# Swapping residues in a nanobody against a Leuconostoc DUF1642 protein

The target, a DUF1642 domain-containing protein from Leuconostoc: MKFTEEHFNKLVMLQEKEYPNNVYSSSKSGYNNIDEALKKYDLELYRFVEDNDLENQVVALMNLETREWAYDKFVEKEKRYIWKLNGLYLVKSTGDGSIFFGSHDASMALSTSQVMEWGYNPKMFDREEMQ

The starting nanobody: QVQLVESGGGLVQAGDSLRVSCAGSGFTFSFYYFGWFRQAPGKEREFVASISRDGDTNYADSVRGRFTISRDNAESMMYLQMNSLKPEDTAVYYCAARLWDNGLASKPSNYQYWGQGTQVTVSS

Computed backbone of the complex, before any changes:
């Protein structure tokens, strides 16, 4: 079972807020403190971790020394696609980062999450997988 | 603890070049998206440039073609090369960091961490 990128970002923020030096501070119930902090911070993510026995993976993702290895191993990277509708393509603005319709030459690979965040229905589009 | 520290500001003449730098510490630099913002006295903080974790760049229209943003993940550094400087570029320049790429890069409220700024002054 893999974490999403949203799960990963939440764990990074939790570590930076609650464990600014690192999650492996030596003493005093390190693992128990992480469980309690996660539960308070994001109950849905806590339940996902508990239901799938991912506690060790959470620690690895929150630890600054193991984070990059754990990200590569336990986080599912969102696939990106070229999104086409009626001869137009979704593009990302170079100015403000907004997503809008443009030409194929300006098109870029976007994830389903990015498309949905900007209010588009992914089911209305033809899409091409990026390698 | 997360820190962003700008450096390289100063006083220059119109038409000169200047490079400002942003050093990051206390976080995993390579996972972050970065931006440069600037604020002139009495004005709101405005977007200058942004760079994605994959190196994709964006620029405000007022600086496009003159400024170049870059990053060095190995050194945990971000840079802004400013060429053909104008008096209207005079401002405090701030670097900023965000973990999410699901909002406008030009919107300051989308950034979690900020430096304290470096002054750039361009005389005519």
């Amino acid at each position: 079972m893999k974490f999403t990128e949203e799960h990963f970002n939440k764990l990074v923020m939790l570590q930076e807020k609650e464990y600014p030096n690192n999650v492996y501070s030596s003493s005093k119930s390190g693992y128990n403190n992480i469980d309690e902090a996660l539960k308070k911070y994001d109950l849905e993510l806590y339940r996902f971790v508990e239901d799938n026995d991912l506690e060790n993976q959470v620690v690895a993702l929150m630890n600054l020394e193991t984070r990059e290895w754990a990200y590569d191993k336990f986080v599912e990277k969102e696939k990106r696609y070229i999104w086409k509708l009626n001869g137009l393509y979704l593009v990302k603005s170079t100015g403000d980062g907004s997503i809008f319709f443009g030409s194929h030459d300006a098109s870029m690979a976007l994830s389903t999450s990015q498309v949905m965040e900007w209010g588009y229905n992914p089911k209305m589009f033809d899409r091409e997988e990026m390698q | 603890q997360v820190q962003l520290v700008e450096s390289g500001g100063g006083l220059v003449q119109a038409g000169d070049s200047l490079r400002v730098s942003c050093a990051g510490s206390g976080f995993t630099f390579s996972f972050y998206y970065f931006g440069w913002f600037r604020q002139a006295p009495g004005k709101e903080r405005e977007f200058v440039a942004s760079i994605s974790r994959d190196g994709d760049t964006n620029y405000a229209d007022s600086v496009r073609g003159r400024f170049t943003i870059s990053r060095d993940n190995a050194e945990s550094m971000m840079y802004l090369q400013m060429n053909s400087l104008k008096p209207e570029d005079t401002a405090v320049y701030y670097c900023a960091a965000r973990l999410w790429d699901n909002g406008l890069a030009s919107k300051p409220s989308n950034y979690q961490y900020w430096g304290q700024g470096t002054q750039v002054t361009v005389s005519s």

All structures and binding outcomes here were computed, not measured. Residues are numbered sequentially along each chain, without an antibody numbering scheme.

## The site

In the starting model, the binder's CDR1 loop lay against target helices, with its Phe31 among target Phe8, Arg67, Glu68 and Tyr71. Binder Tyr32 and Tyr113 hydrogen-bonded to target Glu16. CDR2 reached target Glu5 and the loop at Thr94. CDR3 stretched from the target's helical Asn9, Val12 and Met13 to its Glu117, Trp118 and the loop at Asp96. This design was the first running best.

## Mutant 1: L99R, D101P, N102Y

Binder Leu99 had rested on target Asn9, Val12 and Met13. Binder Asp101 had formed a salt bridge with target Lys92 and a hydrogen bond with Gln114, while binder Asn102 touched target Glu117.

Predicted affinity fell sharply, and no reliable pose emerged. Arginine may have suited the partly nonpolar helix face poorly, though any of the swaps could have been responsible.

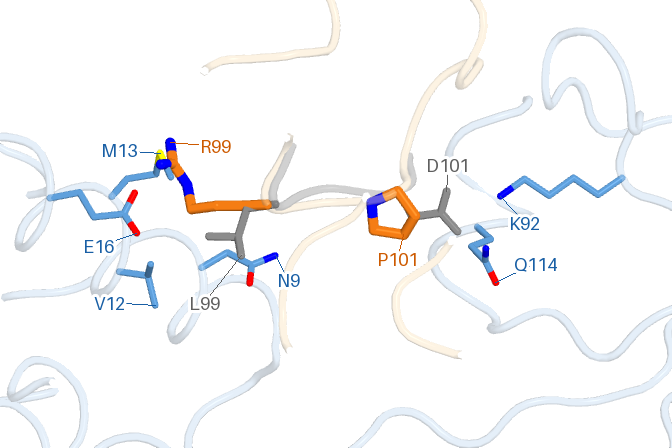
L99R and D101P overlaid on the earlier pose near target Val12, Met13 and Lys92, with old side chains gray, new ones orange and target residues blue. In every panel, a dashed line is a polar contact in that particular model; the description keeps to bonds found in a majority of the models.

## Mutant 2: F31I, Y32F, L104K

Binder Phe31 had sat beside target Phe8 and Tyr71, and binder Tyr32 had hydrogen-bonded to target Glu16. Binder Leu104 had lain against target Asp96, Gly97, Ser98 and Trp118.

The mutant came out far behind in the prediction and could not be placed with confidence. Phenylalanine lacks tyrosine's hydroxyl, so losing the bond to target Glu16 was one plausible cost.

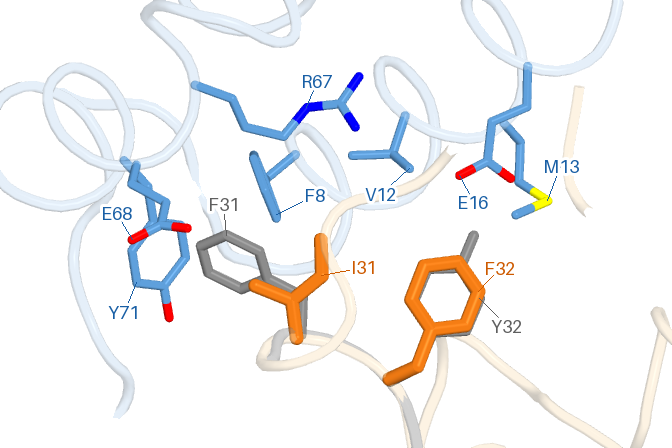
F31I and Y32F overlaid on the earlier pose, with target Phe8, Glu16 and Tyr71.

## Mutant 3: L99Q, S106Y, Y113D

Binder Leu99 had covered target Val12 and Met13, binder Ser106 had touched target Asp96, and binder Tyr113 had hydrogen-bonded to target Glu16.

The result was a large predicted loss, with the binding mode uncertain. Aspartate at 113 would have put a negative charge near target Glu16, probably replacing attraction with repulsion.

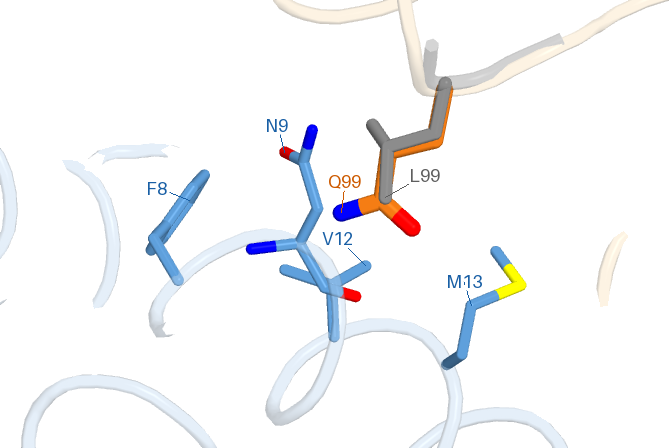
L99Q overlaid on the earlier pose, with target Asn9, Val12 and Met13.

## Mutant 4: F27T, F31L, L104Q

Binder Phe27 had only grazed target Glu16. Binder Phe31 had nestled against target Phe8 and Tyr71, and binder Leu104 against target Trp118.

Predicted affinity fell steeply, leaving no trustworthy structure. Each swap made a nonpolar side chain smaller or more polar, which may have weakened packing.

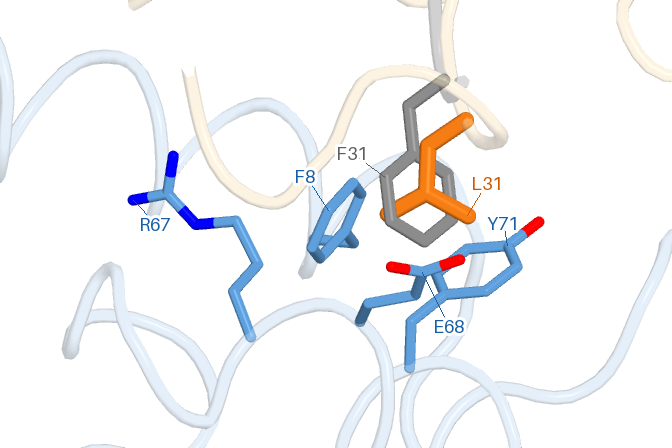
F31L among target Phe8, Arg67, Glu68 and Tyr71.

## Mutant 5: L99Q, W100N, A105K

Binder Leu99 and Trp100 had shared target Asn9 and Met13, with the tryptophan also hydrogen-bonded to target Glu6. Binder Ala105 had bonded to target Asp96, backbone to backbone.

This combination finished far behind in the prediction, without a dependable pose. The polar amides probably covered the target helix less well than leucine and tryptophan had.

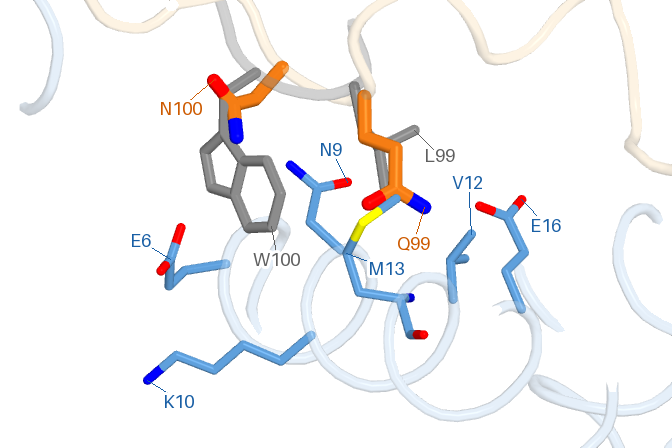
W100N and L99Q overlaid on the earlier pose, with target Glu6, Asn9 and Met13.

## Mutant 6: W100L, A105P

Binder Trp100 had lain on target Asn9 and Met13 and hydrogen-bonded to Glu6. The backbone of binder Ala105 had bonded to target Asp96.

Predicted affinity rose, and both swaps entered the running best. Binder Leu100 kept only target Asn9, while binder Pro105 settled against target Asp96 and Gly97. Binder Arg53 gained a hydrogen bond to target Tyr71, although those to target Arg67 and Gln114 disappeared. Proline restricts the backbone and may have steadied CDR3, but its effect was not isolated.

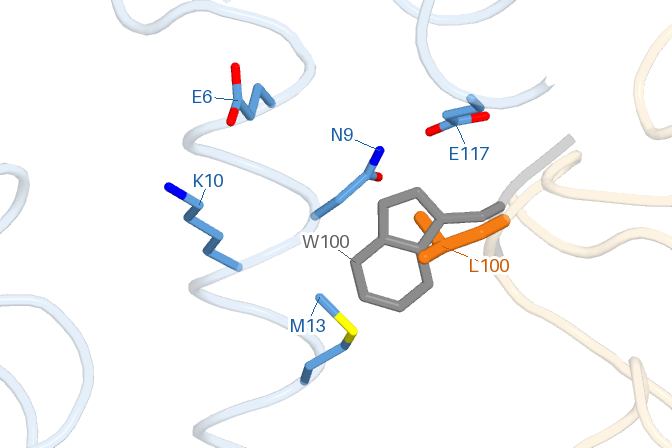
W100L beside target Glu6, Asn9 and Met13.

## Mutant 7: G26I, S30K, D54M

Binder Gly26 and Ser30 had brushed target Leu64 and Glu68, respectively. Binder Asp54 had formed a salt bridge with target Arg80.

The mutant came out behind the new running best in the prediction. Binder Lys30 paired with target Glu68, but binder Ile26 found no steady partner and binder Met54 scarcely reached target Arg80. The lost salt bridge may have outweighed the new one.

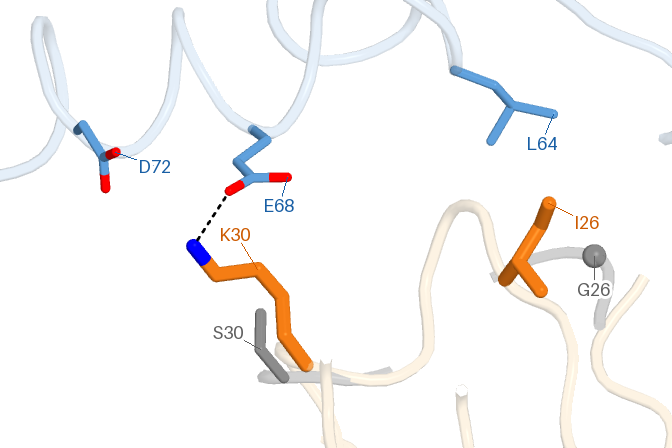
S30K and G26I with target Leu64, Glu68 and Asp72.

## Mutant 8: F31L, L104P

Binder Phe31 had contacted target Phe8, Arg67, Glu68 and Tyr71, while binder Leu104 had met target Asp96, Ser98 and Trp118.

A predicted loss followed. Binder Leu31 lost target Glu68, and binder Pro104 retained only target Trp118. Hydrogen bonds gained elsewhere did not compensate, perhaps because leucine filled the space at 31 less well than a flat aromatic ring.

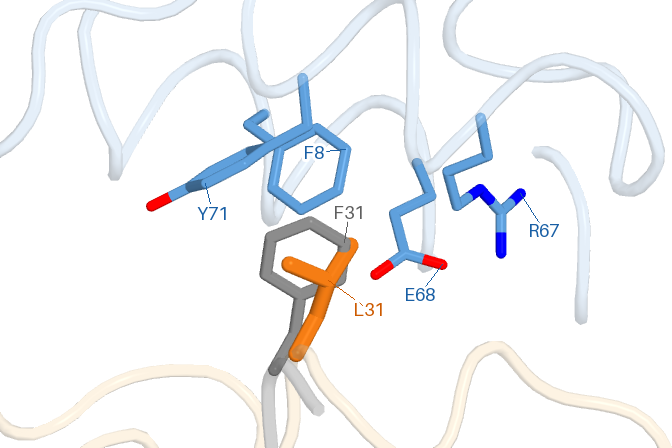
F31L surrounded by target Phe8, Arg67, Glu68 and Tyr71.

## Mutant 9: N58E, D101L

Binder Asn58 had leaned on target Thr94 and Gly95. Binder Asp101 had only skimmed target Lys92, Gln114, Glu117 and Trp118.

Predicted affinity fell. Both new side chains made merely glancing contacts, and binder Leu104 and Pro105 lost their packing against target Asp96. Glutamate near that acidic residue may have disturbed the fit along the target loop.

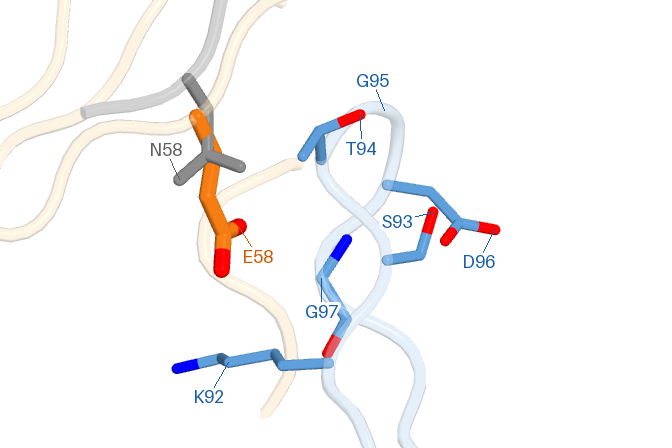
N58E beside the target stretch from Lys92 to Gly97.

## Mutant 10: N102Y, L104Q

Binder Asn102 had touched target Glu117, and binder Leu104 had spanned target Asp96, Ser98 and Trp118.

The prediction put this mutant behind. Binder Tyr102 still met target Glu117, but binder Gln104 kept only target Trp118, and binder Arg53 lost its bond to target Tyr71. Either extra bulk at 102 or polarity at 104 could have contributed.

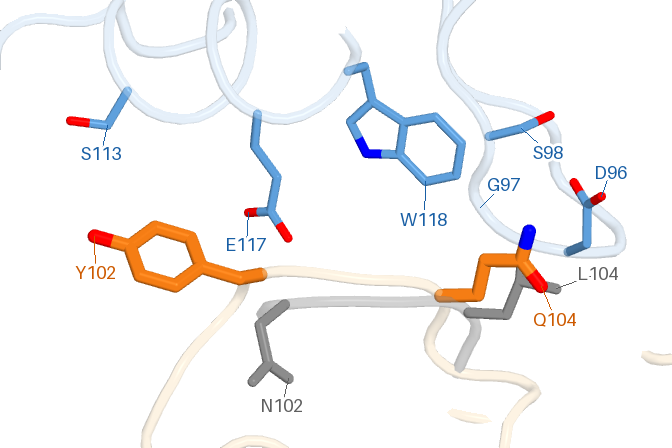
L104Q and N102Y with target Asp96, Glu117 and Trp118.

## Mutant 11: Y33A, D101E, L104D

Binder Tyr33 had lacked a steady target contact, and binder Asp101 had lightly touched target Lys92 and Gln114. Binder Leu104 had lain against target Asp96 and Trp118.

The predicted loss was large, and the complex had no convincing arrangement. Aspartate at 104 may have been repelled by target Asp96, while removing the ring at 33 could have loosened the binder's own loops.

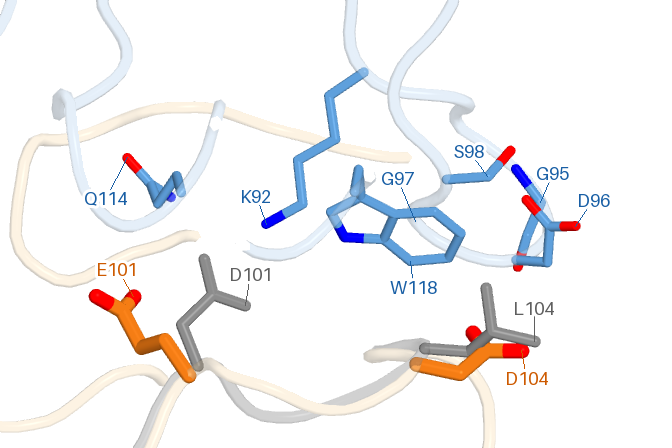
L104D and D101E with target Lys92, Asp96, Gln114 and Trp118.

## Mutant 12: F27R, Y59T

Binder Phe27 had made faint contact with target Glu16 and Leu64, as had binder Tyr59 with target Thr94 and Gly95.

Predicted affinity fell. Binder Arg27 packed against target Leu64 and formed a salt bridge with Glu65, and binder Thr59 made a backbone bond to target Thr94. However, binder Gln1 lost its bond to target Pro20, and binder Val2 and Tyr113 stopped packing against target Glu16. The new contacts apparently came at their neighbors' expense.

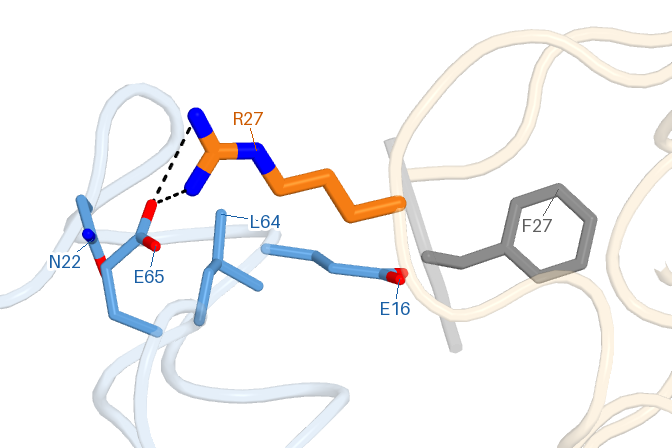
F27R near target Glu16, Leu64 and Glu65.

## Mutant 13: Y59S, N102F

Binder Tyr59 had just reached target Thr94 and Gly95, while binder Asn102 had rested on target Glu117.

The pair came out far behind in the prediction, with no reliable placement. The modest original contacts did not explain so large an effect, although phenylalanine offers no hydrogen-bonding group to a nearby glutamate.

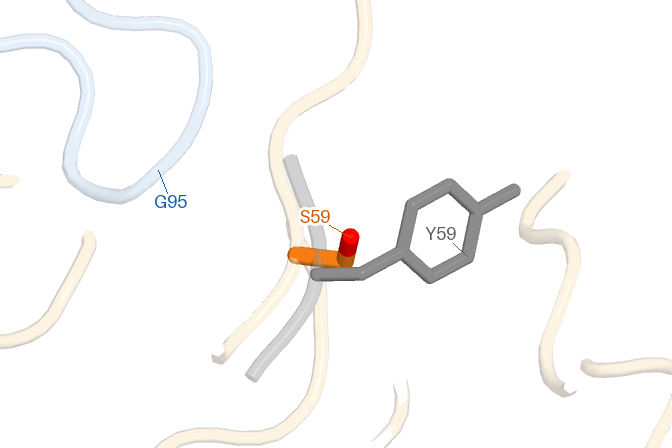
Y59S beside target Gly95.

## Mutant 14: Y59H, L100W, N102H

Binder Tyr59 had grazed target Thr94 and Gly95. Binder Leu100 and Asn102 had touched target Asn9 and Glu117, respectively.

A predicted gain made this the running best, with tryptophan restored at 100 and A105P retained. Binder His59 made a backbone bond to target Thr94, binder Trp100 and His102 kept their predecessors' partners, and the backbone of binder Gly103 bonded to target Glu117. Histidine's polar ring may have suited that glutamate, but the credit could not be divided among the swaps.

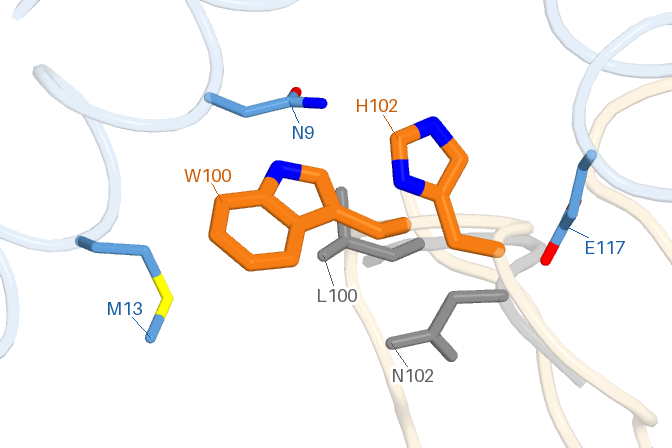
L100W and N102H with target Asn9, Met13 and Glu117.

## Mutant 15: F31V, H59Y, L104D

Binder Phe31 had occupied its niche by target Phe8 and Tyr71. Binder His59 had bonded to target Thr94, and binder Leu104 had contacted target Asp96, Ser98 and Trp118.

Predicted affinity fell a long way, and the pose was unresolved. Valine was probably too small for the niche, and aspartate again brought a like charge toward target Asp96.

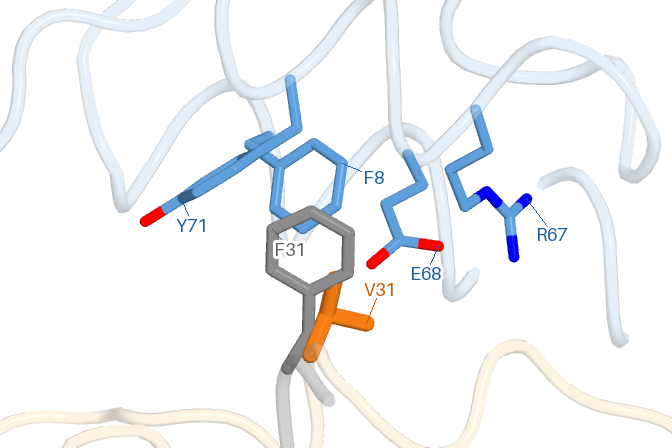
F31V among target Phe8, Arg67, Glu68 and Tyr71.

## Mutant 16: G103L, L104P

The backbone of binder Gly103 had hydrogen-bonded to target Glu117. Binder Leu104 had lain across target Asp96, Ser98 and Trp118.

This mutant came out ahead in the prediction and became the running best. Binder Leu103 hardly met the target, but binder Pro104 sat against target Glu117 and Trp118. Hydrogen bonds to target Glu6 and Tyr71 returned, while binder Asp54 lost its salt bridge. L104P had also appeared in mutant 8's predicted loss, so the accompanying residues probably decided the balance.

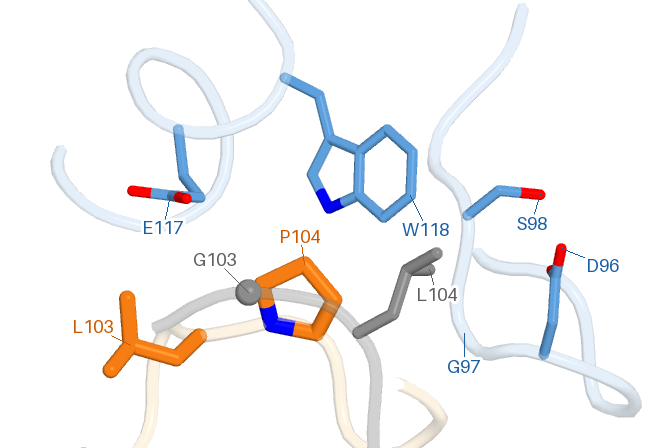
L104P and G103L with target Asp96, Glu117 and Trp118.

## Mutant 17: F27Y, H102F, L103F

Binder His102 had contacted target Ser113, Gln114 and Glu117. Binder Phe27 and Leu103 had brushed target Glu16 and Glu117, respectively.

The swaps brought a large predicted loss and no credible pose. As in mutant 13, phenylalanine at 102 may have been a poor match for this polar patch.

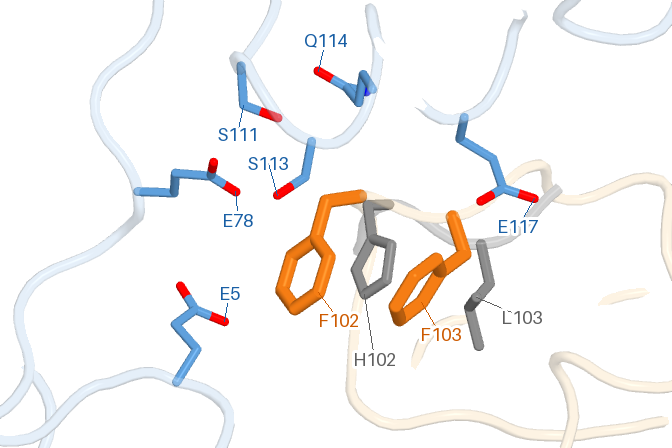
H102F and L103F near target Ser113, Gln114 and Glu117.

## Mutant 18: S30K, R53K, L103P

Binder Ser30 had hydrogen-bonded to target Glu68. Binder Arg53 had paired with target Glu5 and bonded to Tyr71, while binder Leu103 had skimmed target Glu117.

Predicted affinity rose, and these swaps were kept. Binder Lys30 formed a salt bridge with target Glu68, binder Lys53 preserved the one with target Glu5, and binder Pro103 packed against target Glu117 and Trp118. Target Arg80 switched from binder Asp101 back to binder Asp54. Charge pairing and a stiffer CDR3 may both have helped, though S30K had not been enough in mutant 7.

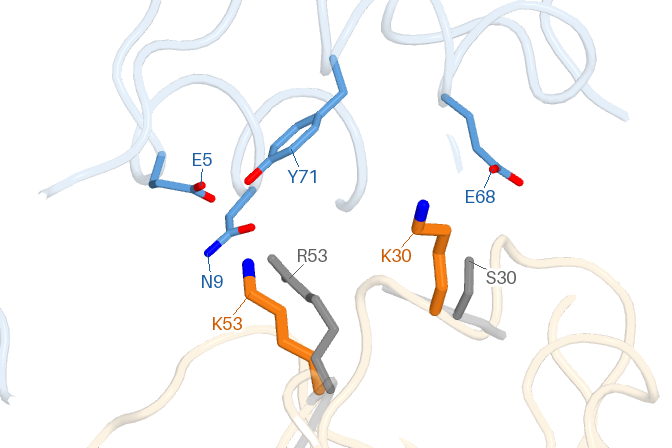
R53K and S30K with target Glu5, Glu68 and Tyr71.

## The final design

Mutant 18 was the overall best, far ahead of the start in the prediction. Its net changes were S30K, R53K, Y59H, N102H, G103P, L104P and A105P.

Final sequence: QVQLVESGGGLVQAGDSLRVSCAGSGFTFKFYYFGWFRQAPGKEREFVASISKDGDTNHADSVRGRFTISRDNAESMMYLQMNSLKPEDTAVYYCAARLWDHPPPSKPSNYQYWGQGTQVTVSS

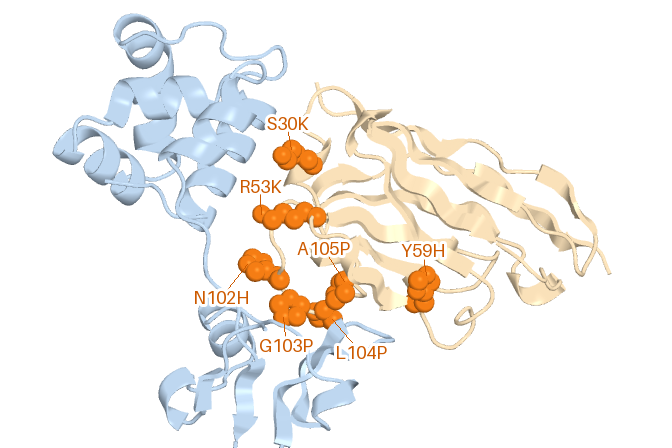
The final complex, with the target pale blue, the binder pale orange and side chains that differ from the start as orange spheres.

## What this target wants from a binder

Every mutant combined swaps, so preferences at single positions remain inferences.

Against the target's helices, the predictions favored keeping binder Phe31 as an aromatic anchor and binder Leu99 as nonpolar cover for target Val12 and Met13. They also favored binder Tyr32 and Tyr113 as hydrogen-bond partners for target Glu16. Binder position 100 accepted tryptophan or leucine.

Around those anchors, the favored design matched charges: binder Lys30, Lys53, Asp54 and Asp56 faced target Glu68, Glu5, Arg80 and Lys92, respectively. Binder Asn58 and His59 held the target's backbone at Ser93 and Thr94. In CDR3, the predictions favored aspartate at 101, a polar histidine or asparagine at 102, and prolines from 103 to 105, a compact stretch running from target Glu117 and Trp118 to Asp96.

The binder changes to avoid, judging by their recurrence in predicted losses, were aliphatic residues at 31, polar or charged residues at 99 or 104, replacement of Asp101, and phenylalanine or tyrosine at 102.